# Fitting a nanobody to a LuxR-type helix-turn-helix domain

A tryptophan, with its broad aromatic ring, sits near the end of our target chain, beside a largely helical patch of greasy, polar and charged side chains. The target is an HTH LuxR-type domain-containing protein from Burkholderiaceae, and the binder is a 125-residue nanobody. Every structure and outcome here comes from computation, not from the bench.

Here is the target: MHVGNSTGRHRPKALPSVHSPPAKASLSARELTIAQLVISGRSSKEIAKALAISPATVRKHRENIFRRVGVHSAVQLSVWWSQP

And here is the starting nanobody: QVQLQESGGGTVQPGGSLKLSCSAAPETTITLLIMGWFRQAPGQEREFVAGIYPDGVITYYADSVKGRFTISRDNAMNAVYLQMNSVKAEDTAVYYCAAISRPISGRKPSDFDYWGQGTQVTVSS

Here is the predicted structure of the unmutated complex.
Amino acid sequence: MHVGNSTGRHRPKALPSVHSPPAKASLSARELTIAQLVISGRSSKEIAKALAISPATVRKHRENIFRRVGVHSAVQLSVWWSQP
Amino acid sequence: QVQLQESGGGTVQPGGSLKLSCSAAPETTITLLIMGWFRQAPGQEREFVAGIYPDGVITYYADSVKGRFTISRDNAMNAVYLQMNSVKAEDTAVYYCAAISRPISGRKPSDFDYWGQGTQVTVSS
């Protein structure tokens, strides 16, 4: 059984330790607006129409918000929002 | 705590225009909040007028003011505004600025967490 030696990748970094989720103040007014619409159940297409931007742009914002907050769903985002 | 202060109230003729302002103390930032305007005429309950999301783009209105009133905000000035056009006698009321800290917009007084003291608007011939 062969396990490849290190090749073709970056040096291992230390595993991320537990990080506190960012506070709501770390999000922009646009990000807060999108987050609130996502929590309320609006689709990316609905949000795009309301903001007069493309659905692809909304999906990118959603992905970035989820990543920065450390969540994977609108339900989890709602839980994060409800924290102090 | 969020302390809101309305200004710009006064007397205006029917069909006229008036702009209300709402601000918070410098140490209190309202740029993160859904903001709204309510009004209360004598002997009536507080009535929703308009609401606005943090980025200033998403707005919503009571049917009675659609097309006549415009809510806006200037986050650099930490302020929210209500432009009242084509005013009618029925618009006479005390106008309150209010804020929601929760993620869901609302239209009921119970949905709003913070309130100003109010500014009187009188529509009079």

Numbering runs sequentially along each chain, with no antibody scheme. Changed residues always belong to the binder, and the partners they touch belong to the target. We compare each variant with the reference, the best design so far.

## 1. p.Ile34Gln, p.Asp55Ser and p.Ile58Val

In CDR1, Ile34 rests on target Gln36. In CDR2, Ile58 lies against Ala50 and Leu51, while Asp55 touches Ala29, forms a salt bridge with Arg30 and hydrogen-bonds to Thr33.

The variant is predicted to associate less readily than the reference. It has no reliable pose. Losing the salt bridge may matter, but the changes cannot be separated.

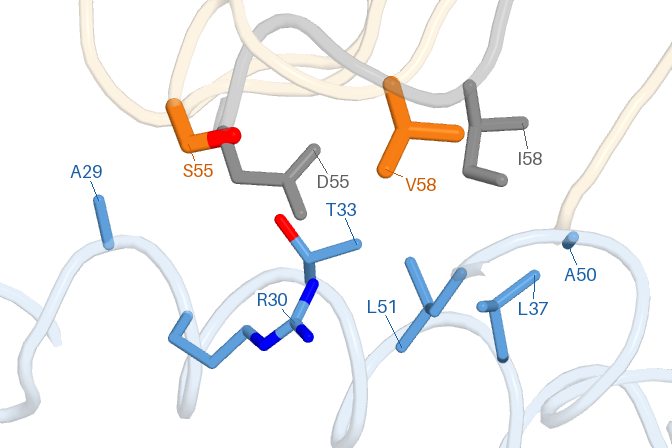
Changes p.Asp55Ser and p.Ile58Val near target Arg30, Thr33 and Leu51, with old side chains gray, new ones orange and target residues blue. Throughout, dashed lines are the polar contacts of just the one model drawn; the discussion ignores those that don't recur across predictions.

## 2. p.Tyr53Gly, p.Ile58Leu and p.Ser101Asp

Tyr53 in CDR2 covers target Thr33, Gln36 and Leu37, and Ile58 meets Ala50 and Leu51. Ser101 in CDR3 makes a backbone hydrogen bond with the tryptophan, Trp81.

The prediction is a regression, with no dependable placement. Glycine removes the whole ring, plausibly leaving a gap against the helix.

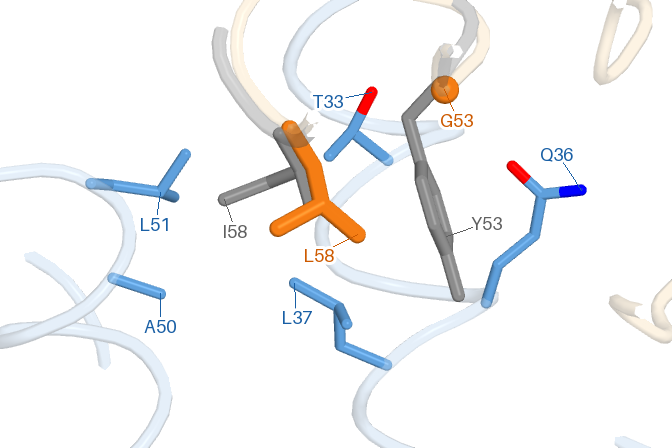
Changes p.Ile58Leu and p.Tyr53Gly, laid onto the reference pose, near target Thr33, Gln36 and Leu51.

## 3. p.Asp55Tyr, p.Ile58Leu and p.Arg102Met

Asp55 pairs with target Arg30, Ile58 contacts Ala50 and Leu51, and Arg102 in CDR3 grazes Gln36 and Trp81.

Computed binding is weaker, and the pose is uncertain. A bulky, neutral tyrosine may suit the aspartate's polar niche poorly.

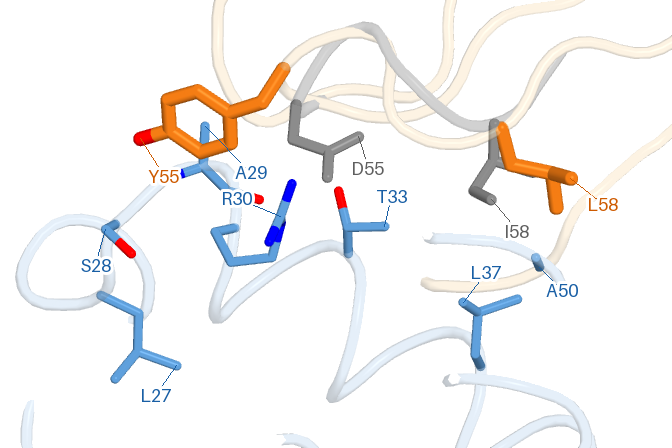
Changes p.Asp55Tyr and p.Ile58Leu, overlaid on the reference pose, near target Arg30, Thr33 and Ala50.

## 4. p.Ile34Val and p.Tyr53Asn

Both original residues lean on target Gln36, and Tyr53 also reaches Thr33 and Leu37.

This binder underperforms the reference in the model. No convincing complex emerges, perhaps because both shorter side chains withdraw surface from the same helix.

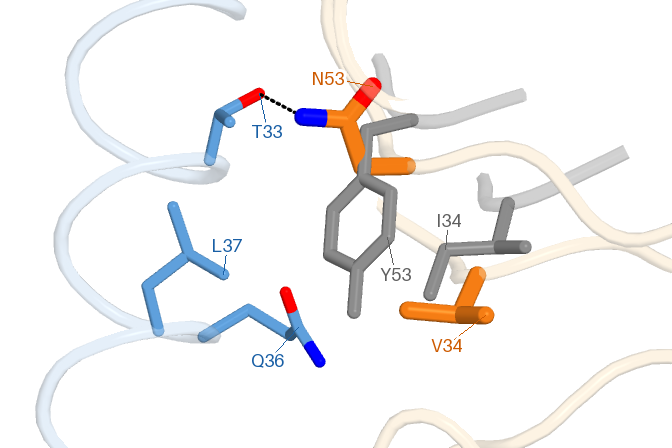
Changes p.Tyr53Asn and p.Ile34Val beside target Thr33, Gln36 and Leu37.

## 5. p.Pro54Ser and p.Ile58Tyr

Pro54 in CDR2 nestles against target Ala29, Leu32 and Gln36, while Ile58 sits on Ala50 and Leu51.

I'd call this pair a predicted loser for binding. Its position on the target is unresolved. Serine might loosen the loop, or tyrosine might crowd its neighbours.

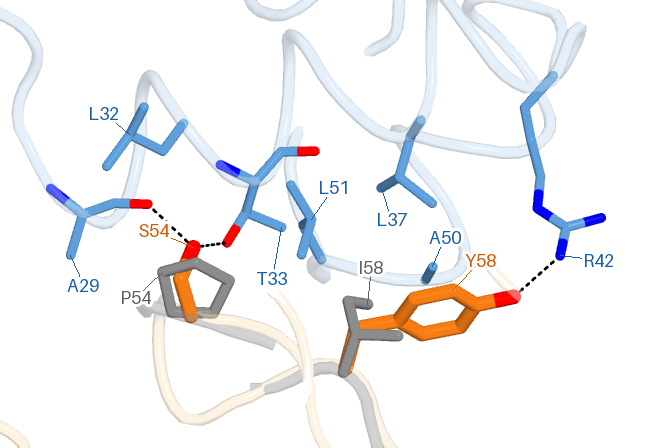
Changes p.Ile58Tyr and p.Pro54Ser near target Ala29, Leu32, Ala50 and Leu51.

## 6. p.Asp55Glu and p.Pro103Ile

Asp55 engages target Arg30 and Thr33, and Pro103 in CDR3 presses on Ile39 and Trp81.

If tested, this variant is expected to come out behind. It finds no trustworthy pose. Glutamate keeps the charge, so either its extra length or the loss of proline's rigidity could be responsible.

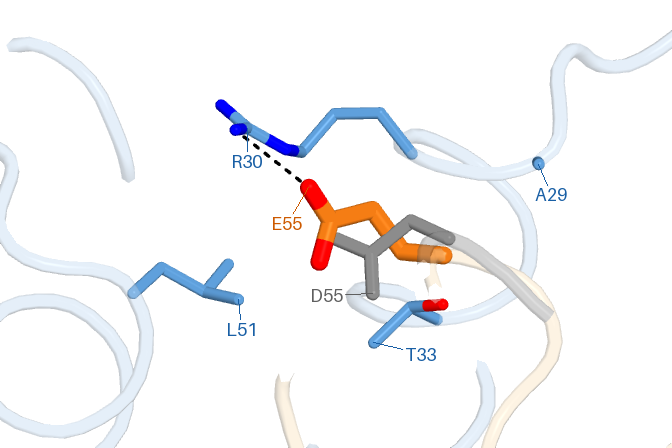
Change p.Asp55Glu beside target Ala29, Arg30 and Thr33.

## 7. p.Tyr53Val and p.Asp55Ser

These CDR2 residues share target Thr33, with Tyr53 extending to Gln36 and Leu37, and Asp55 to Ala29 and Arg30.

Modelled association is less ready than the reference's, and the docking is unsettled. Giving up both ring and charge probably leaves the loop too little to hold.

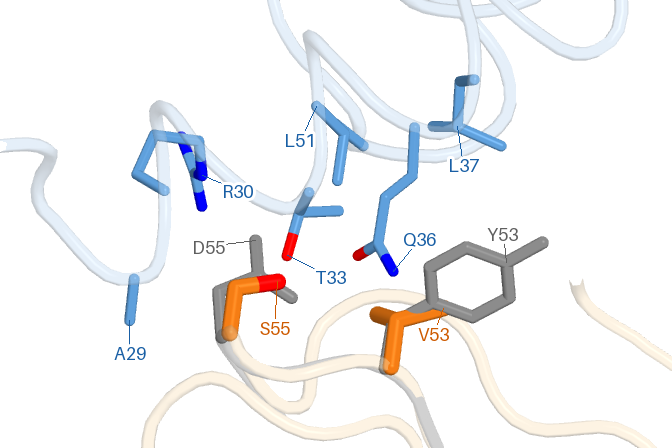
Changes p.Asp55Ser and p.Tyr53Val, laid onto the reference pose, near target Arg30, Thr33 and Leu37.

## 8. p.Tyr53Phe

Tyr53 lies across target Thr33, Gln36 and Leu37, and this change removes only its hydroxyl.

The computed result is a step back, without a credible pose. The ring alone seems insufficient, although the starting contacts show no hydrogen bond to explain why.

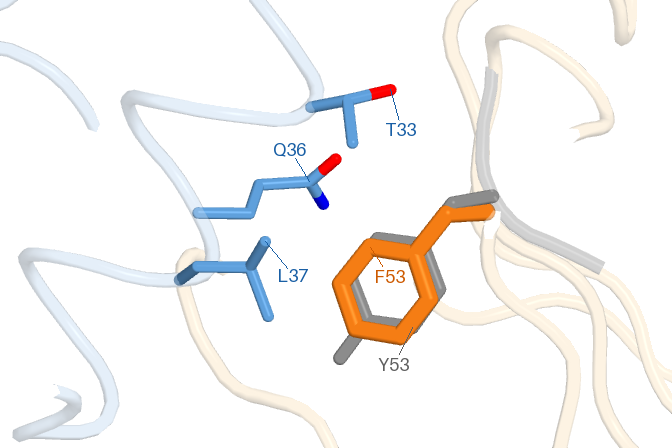
Change p.Tyr53Phe beside target Thr33, Gln36 and Leu37.

## 9. p.Leu32Ala

The binder's Leu32, in CDR1, rests against target Ala25 and the target's own Leu32.

Computed binding is tighter, and this becomes the reference. Ala32 only brushes target Leu32, Gln36 and Trp81. With less direct contact, the gain may come from letting the loop settle more comfortably.

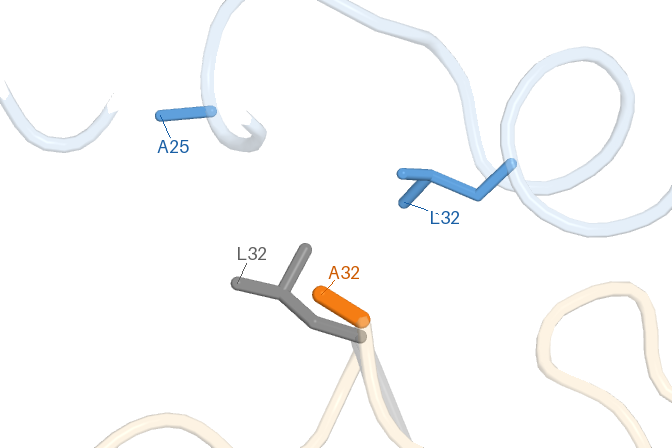
Change p.Leu32Ala beside target Ala25 and Leu32.

## 10. p.Tyr53Gln and p.Pro54Glu

Tyr53 covers target Thr33, Gln36 and Leu37, while Pro54 now touches Ala29, Leu32, Thr33 and Gln36.

In the model, this binder falls far short of the reference and has no secure placement. Flexible polar chains are probably poor substitutes for rings on this partly greasy helix face.

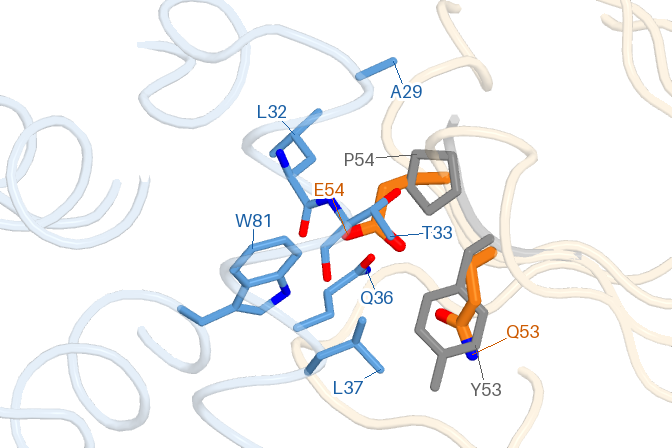
Changes p.Pro54Glu and p.Tyr53Gln, overlaid on the reference pose, near target Leu32, Thr33 and Gln36.

## 11. p.Ser105Lys

Ser105 in CDR3 has no lasting contact with the target.

I'd call this change a loss for predicted binding. Binder Ile58 picks up Leu37, but the lysine comes near target Arg42. In this loop setting, repulsion between positive charges is a likely cost.

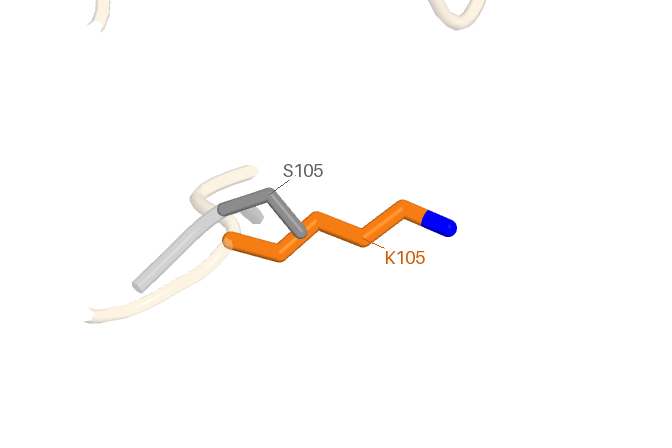
Change p.Ser105Lys, with no target residue near enough to draw.

## 12. p.Ile34Phe and p.Ile104Val

Ile34 leans on target Gln36, and Ile104 in CDR3 on Ile39.

This variant is expected to trail the reference. Phe34 only skims Gln36, and Val104 loses steady contact. Those losses apparently outweigh a new backbone hydrogen bond from binder Ala32 to Gln36 and contact between Ile58 and Leu37.

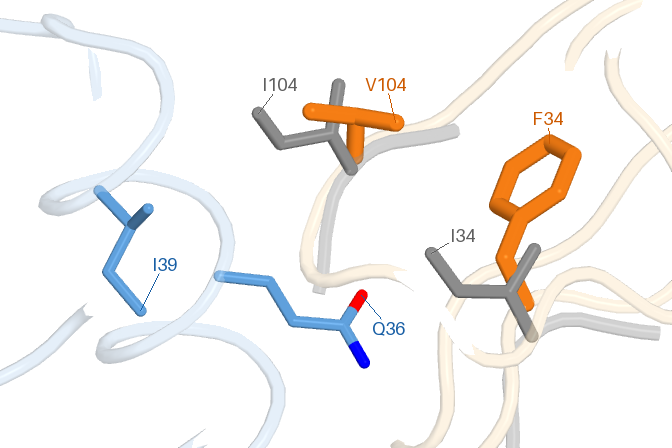
Changes p.Ile34Phe and p.Ile104Val beside target Gln36 and Ile39.

## 13. p.Ile58Val and p.Arg107Trp

Ile58 lies on target Ala50 and Leu51, while Arg107 in CDR3 makes no stable contact.

The variant is predicted to associate more readily, and both changes carry forward. Val58 keeps those partners and adds Thr33 and Leu37. Binder Tyr60 gains a hydrogen bond to Arg42, though Asp55 slips off Ala29. Valine may let CDR2 seat better, but Trp107, despite having no steady contact, could contribute indirectly.

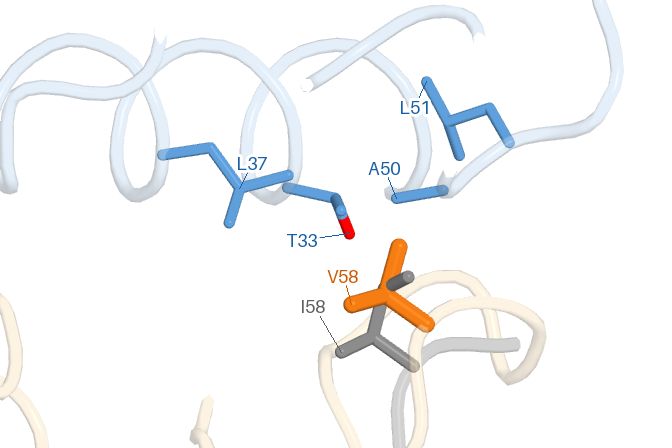
Change p.Ile58Val among target Thr33, Leu37, Ala50 and Leu51.

## 14. p.Thr28Ser and p.Ile100Ser

Neither Thr28 in CDR1 nor Ile100 in CDR3 touches the target consistently.

The prediction is an improvement, so this is our new reference. Neither serine makes steady contact either. Binder Ala32 now sits against target Leu32 and forms a backbone hydrogen bond with Gln36, while Val57 leaves Leu51. I infer an indirect effect on loop shape.

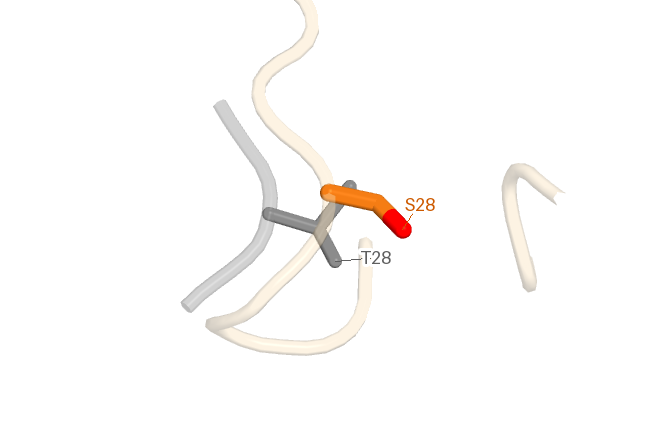
Change p.Thr28Ser, with no target residue close enough to show.

## 15. p.Ser101Gly, p.Ile104Ala and p.Ser105Lys

Ser101 has its backbone hydrogen bond with target Trp81, Ile104 grazes Ser40, and Ser105 has no regular partner.

Computed binding is tighter, and we keep all three changes. Gly101 preserves the bond, Ala104 brushes Ser40 and Arg42, and Lys105 lies along Arg42 while forming a salt bridge with Glu46. Binder Tyr53 gains a hydrogen bond to Arg42 and Pro103 reaches Ser40, though Pro54 loses Ala29 and Val58 loses Leu51.

Remember that this lysine, alone, hurt the prediction in variant 11. Smaller neighbours, or the changes kept since then, may let it reach the glutamate.

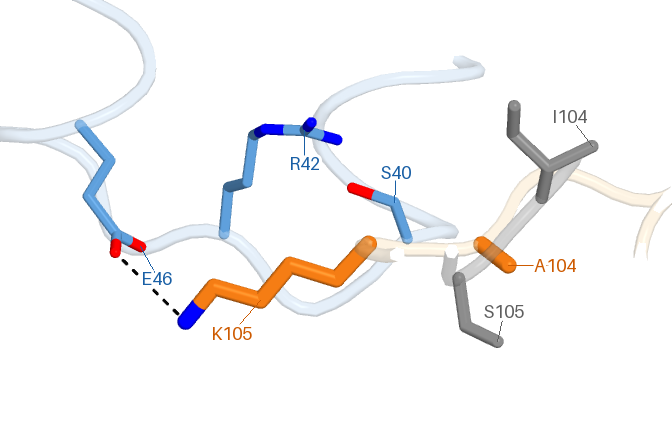
Changes p.Ser105Lys and p.Ile104Ala near target Ser40, Arg42 and Glu46.

## 16. p.Tyr60Phe

Tyr60, by CDR2, hydrogen-bonds to target Arg42.

The modelled binder performs about like the reference, which stays. Phe60 rests against Arg42 instead, binder Lys105 adds a backbone hydrogen bond to that arginine, and Val58 regains Leu51. These contacts may offset the missing hydroxyl.

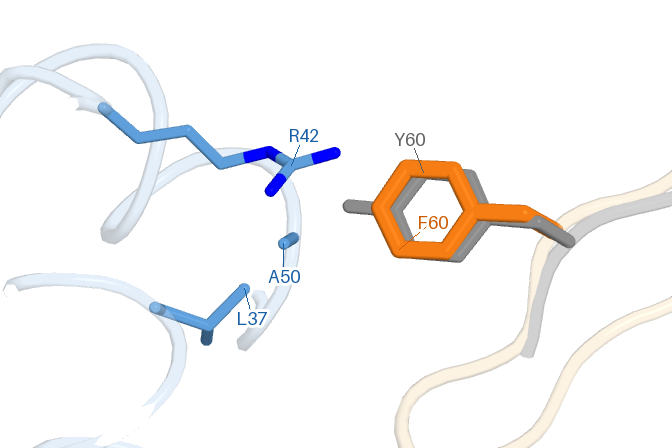
Change p.Tyr60Phe near target Leu37, Arg42 and Ala50.

## 17. p.Ala32Gly, p.Gly101Arg and p.Ala104Leu

Ala32 contacts target Leu32 and bonds to Gln36, Gly101 bonds to Trp81, and Ala104 lightly touches Ser40 and Arg42.

I'd call this a heavy predicted loss. Gly32 only grazes its partners, Arg101 keeps the Trp81 bond, and Leu104 makes a backbone hydrogen bond with Ser40. Elsewhere, the binder gains contacts with Leu51 and trades those with Ala29, but Tyr53 loses its Arg42 bond and Pro103 leaves Gln36. A looser CDR1 or a bulkier CDR3 could be shifting the fit.

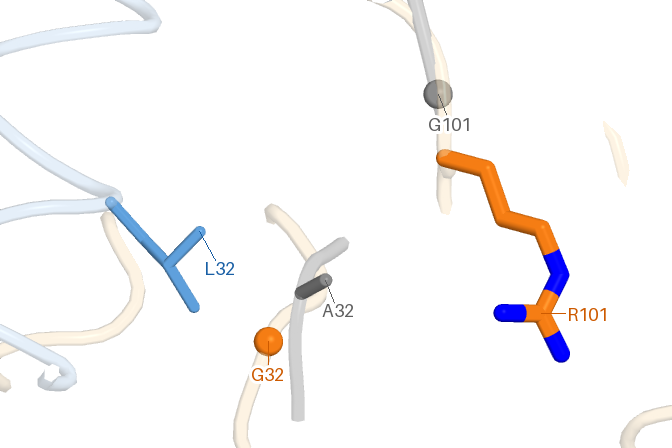
Changes p.Ala32Gly and p.Gly101Arg, with target Leu32.

## 18. p.Asp55Leu and p.Tyr60Trp

Asp55 touches target Ala29 and holds Arg30 and Thr33, while Tyr60 hydrogen-bonds to Arg42.

This variant is expected to come out far behind, and no reliable pose remains. Leucine cannot form the salt bridge, a likely cost, though tryptophan's bulk may also matter.

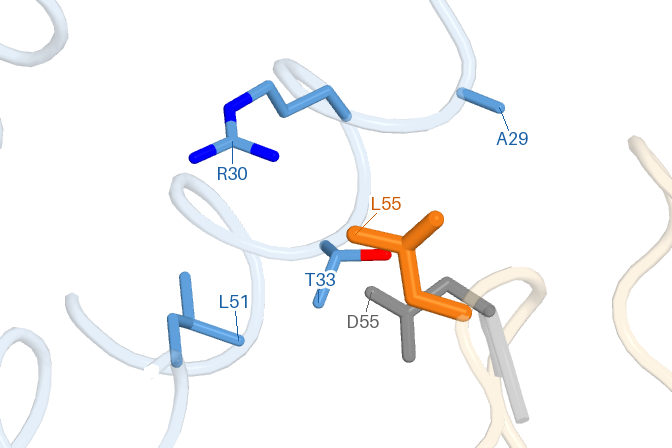
Change p.Asp55Leu beside target Ala29, Arg30 and Thr33.

## What this target wants

The best design is variant 15, with a confidently modelled interface and predicted binding far better than the start. It carries p.Thr28Ser, p.Leu32Ala, p.Ile58Val, p.Ile100Ser, p.Ser101Gly, p.Ile104Ala, p.Ser105Lys and p.Arg107Trp.

Its sequence is: QVQLQESGGGTVQPGGSLKLSCSAAPESTITALIMGWFRQAPGQEREFVAGIYPDGVVTYYADSVKGRFTISRDNAMNAVYLQMNSVKAEDTAVYYCAASGRPAKGWKPSDFDYWGQGTQVTVSS

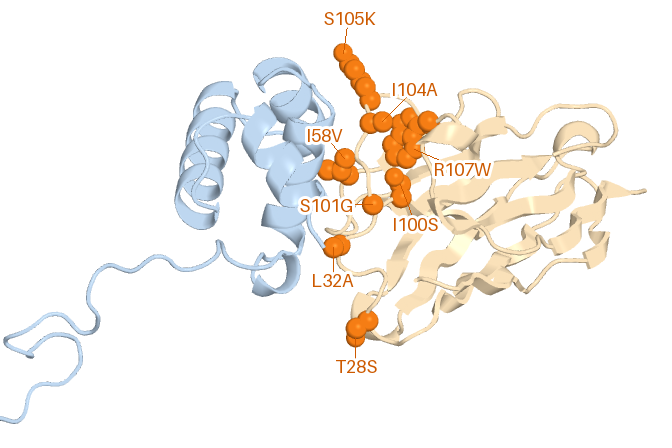
The final complex, with the target pale blue, the binder pale orange and side chains that differ from the start as orange spheres.

The predictions favor a CDR2 built on Tyr53, Pro54 and Asp55: a hydroxyl-bearing ring over target Thr33, Gln36 and Leu37, a rigid proline against the same helix, and a short acid facing Arg30. Every variant altering these fares worse, though only Tyr53 is changed alone. Nearby, compact Val58 fits, and position 60 accepts tyrosine or phenylalanine beside Arg42.

In CDR1, the predictions favor alanine at 32 and isoleucine at 34, against target Leu32 and Gln36. In CDR3, they favor Pro103 against Ile39 and Trp81, small residues at 101 and 104, and Lys105, provided it can reach Glu46.

They suggest avoiding disruption of that CDR2 core, added bulk in the compact CDR3 positions, and a positive charge near target Arg42 without an acidic partner.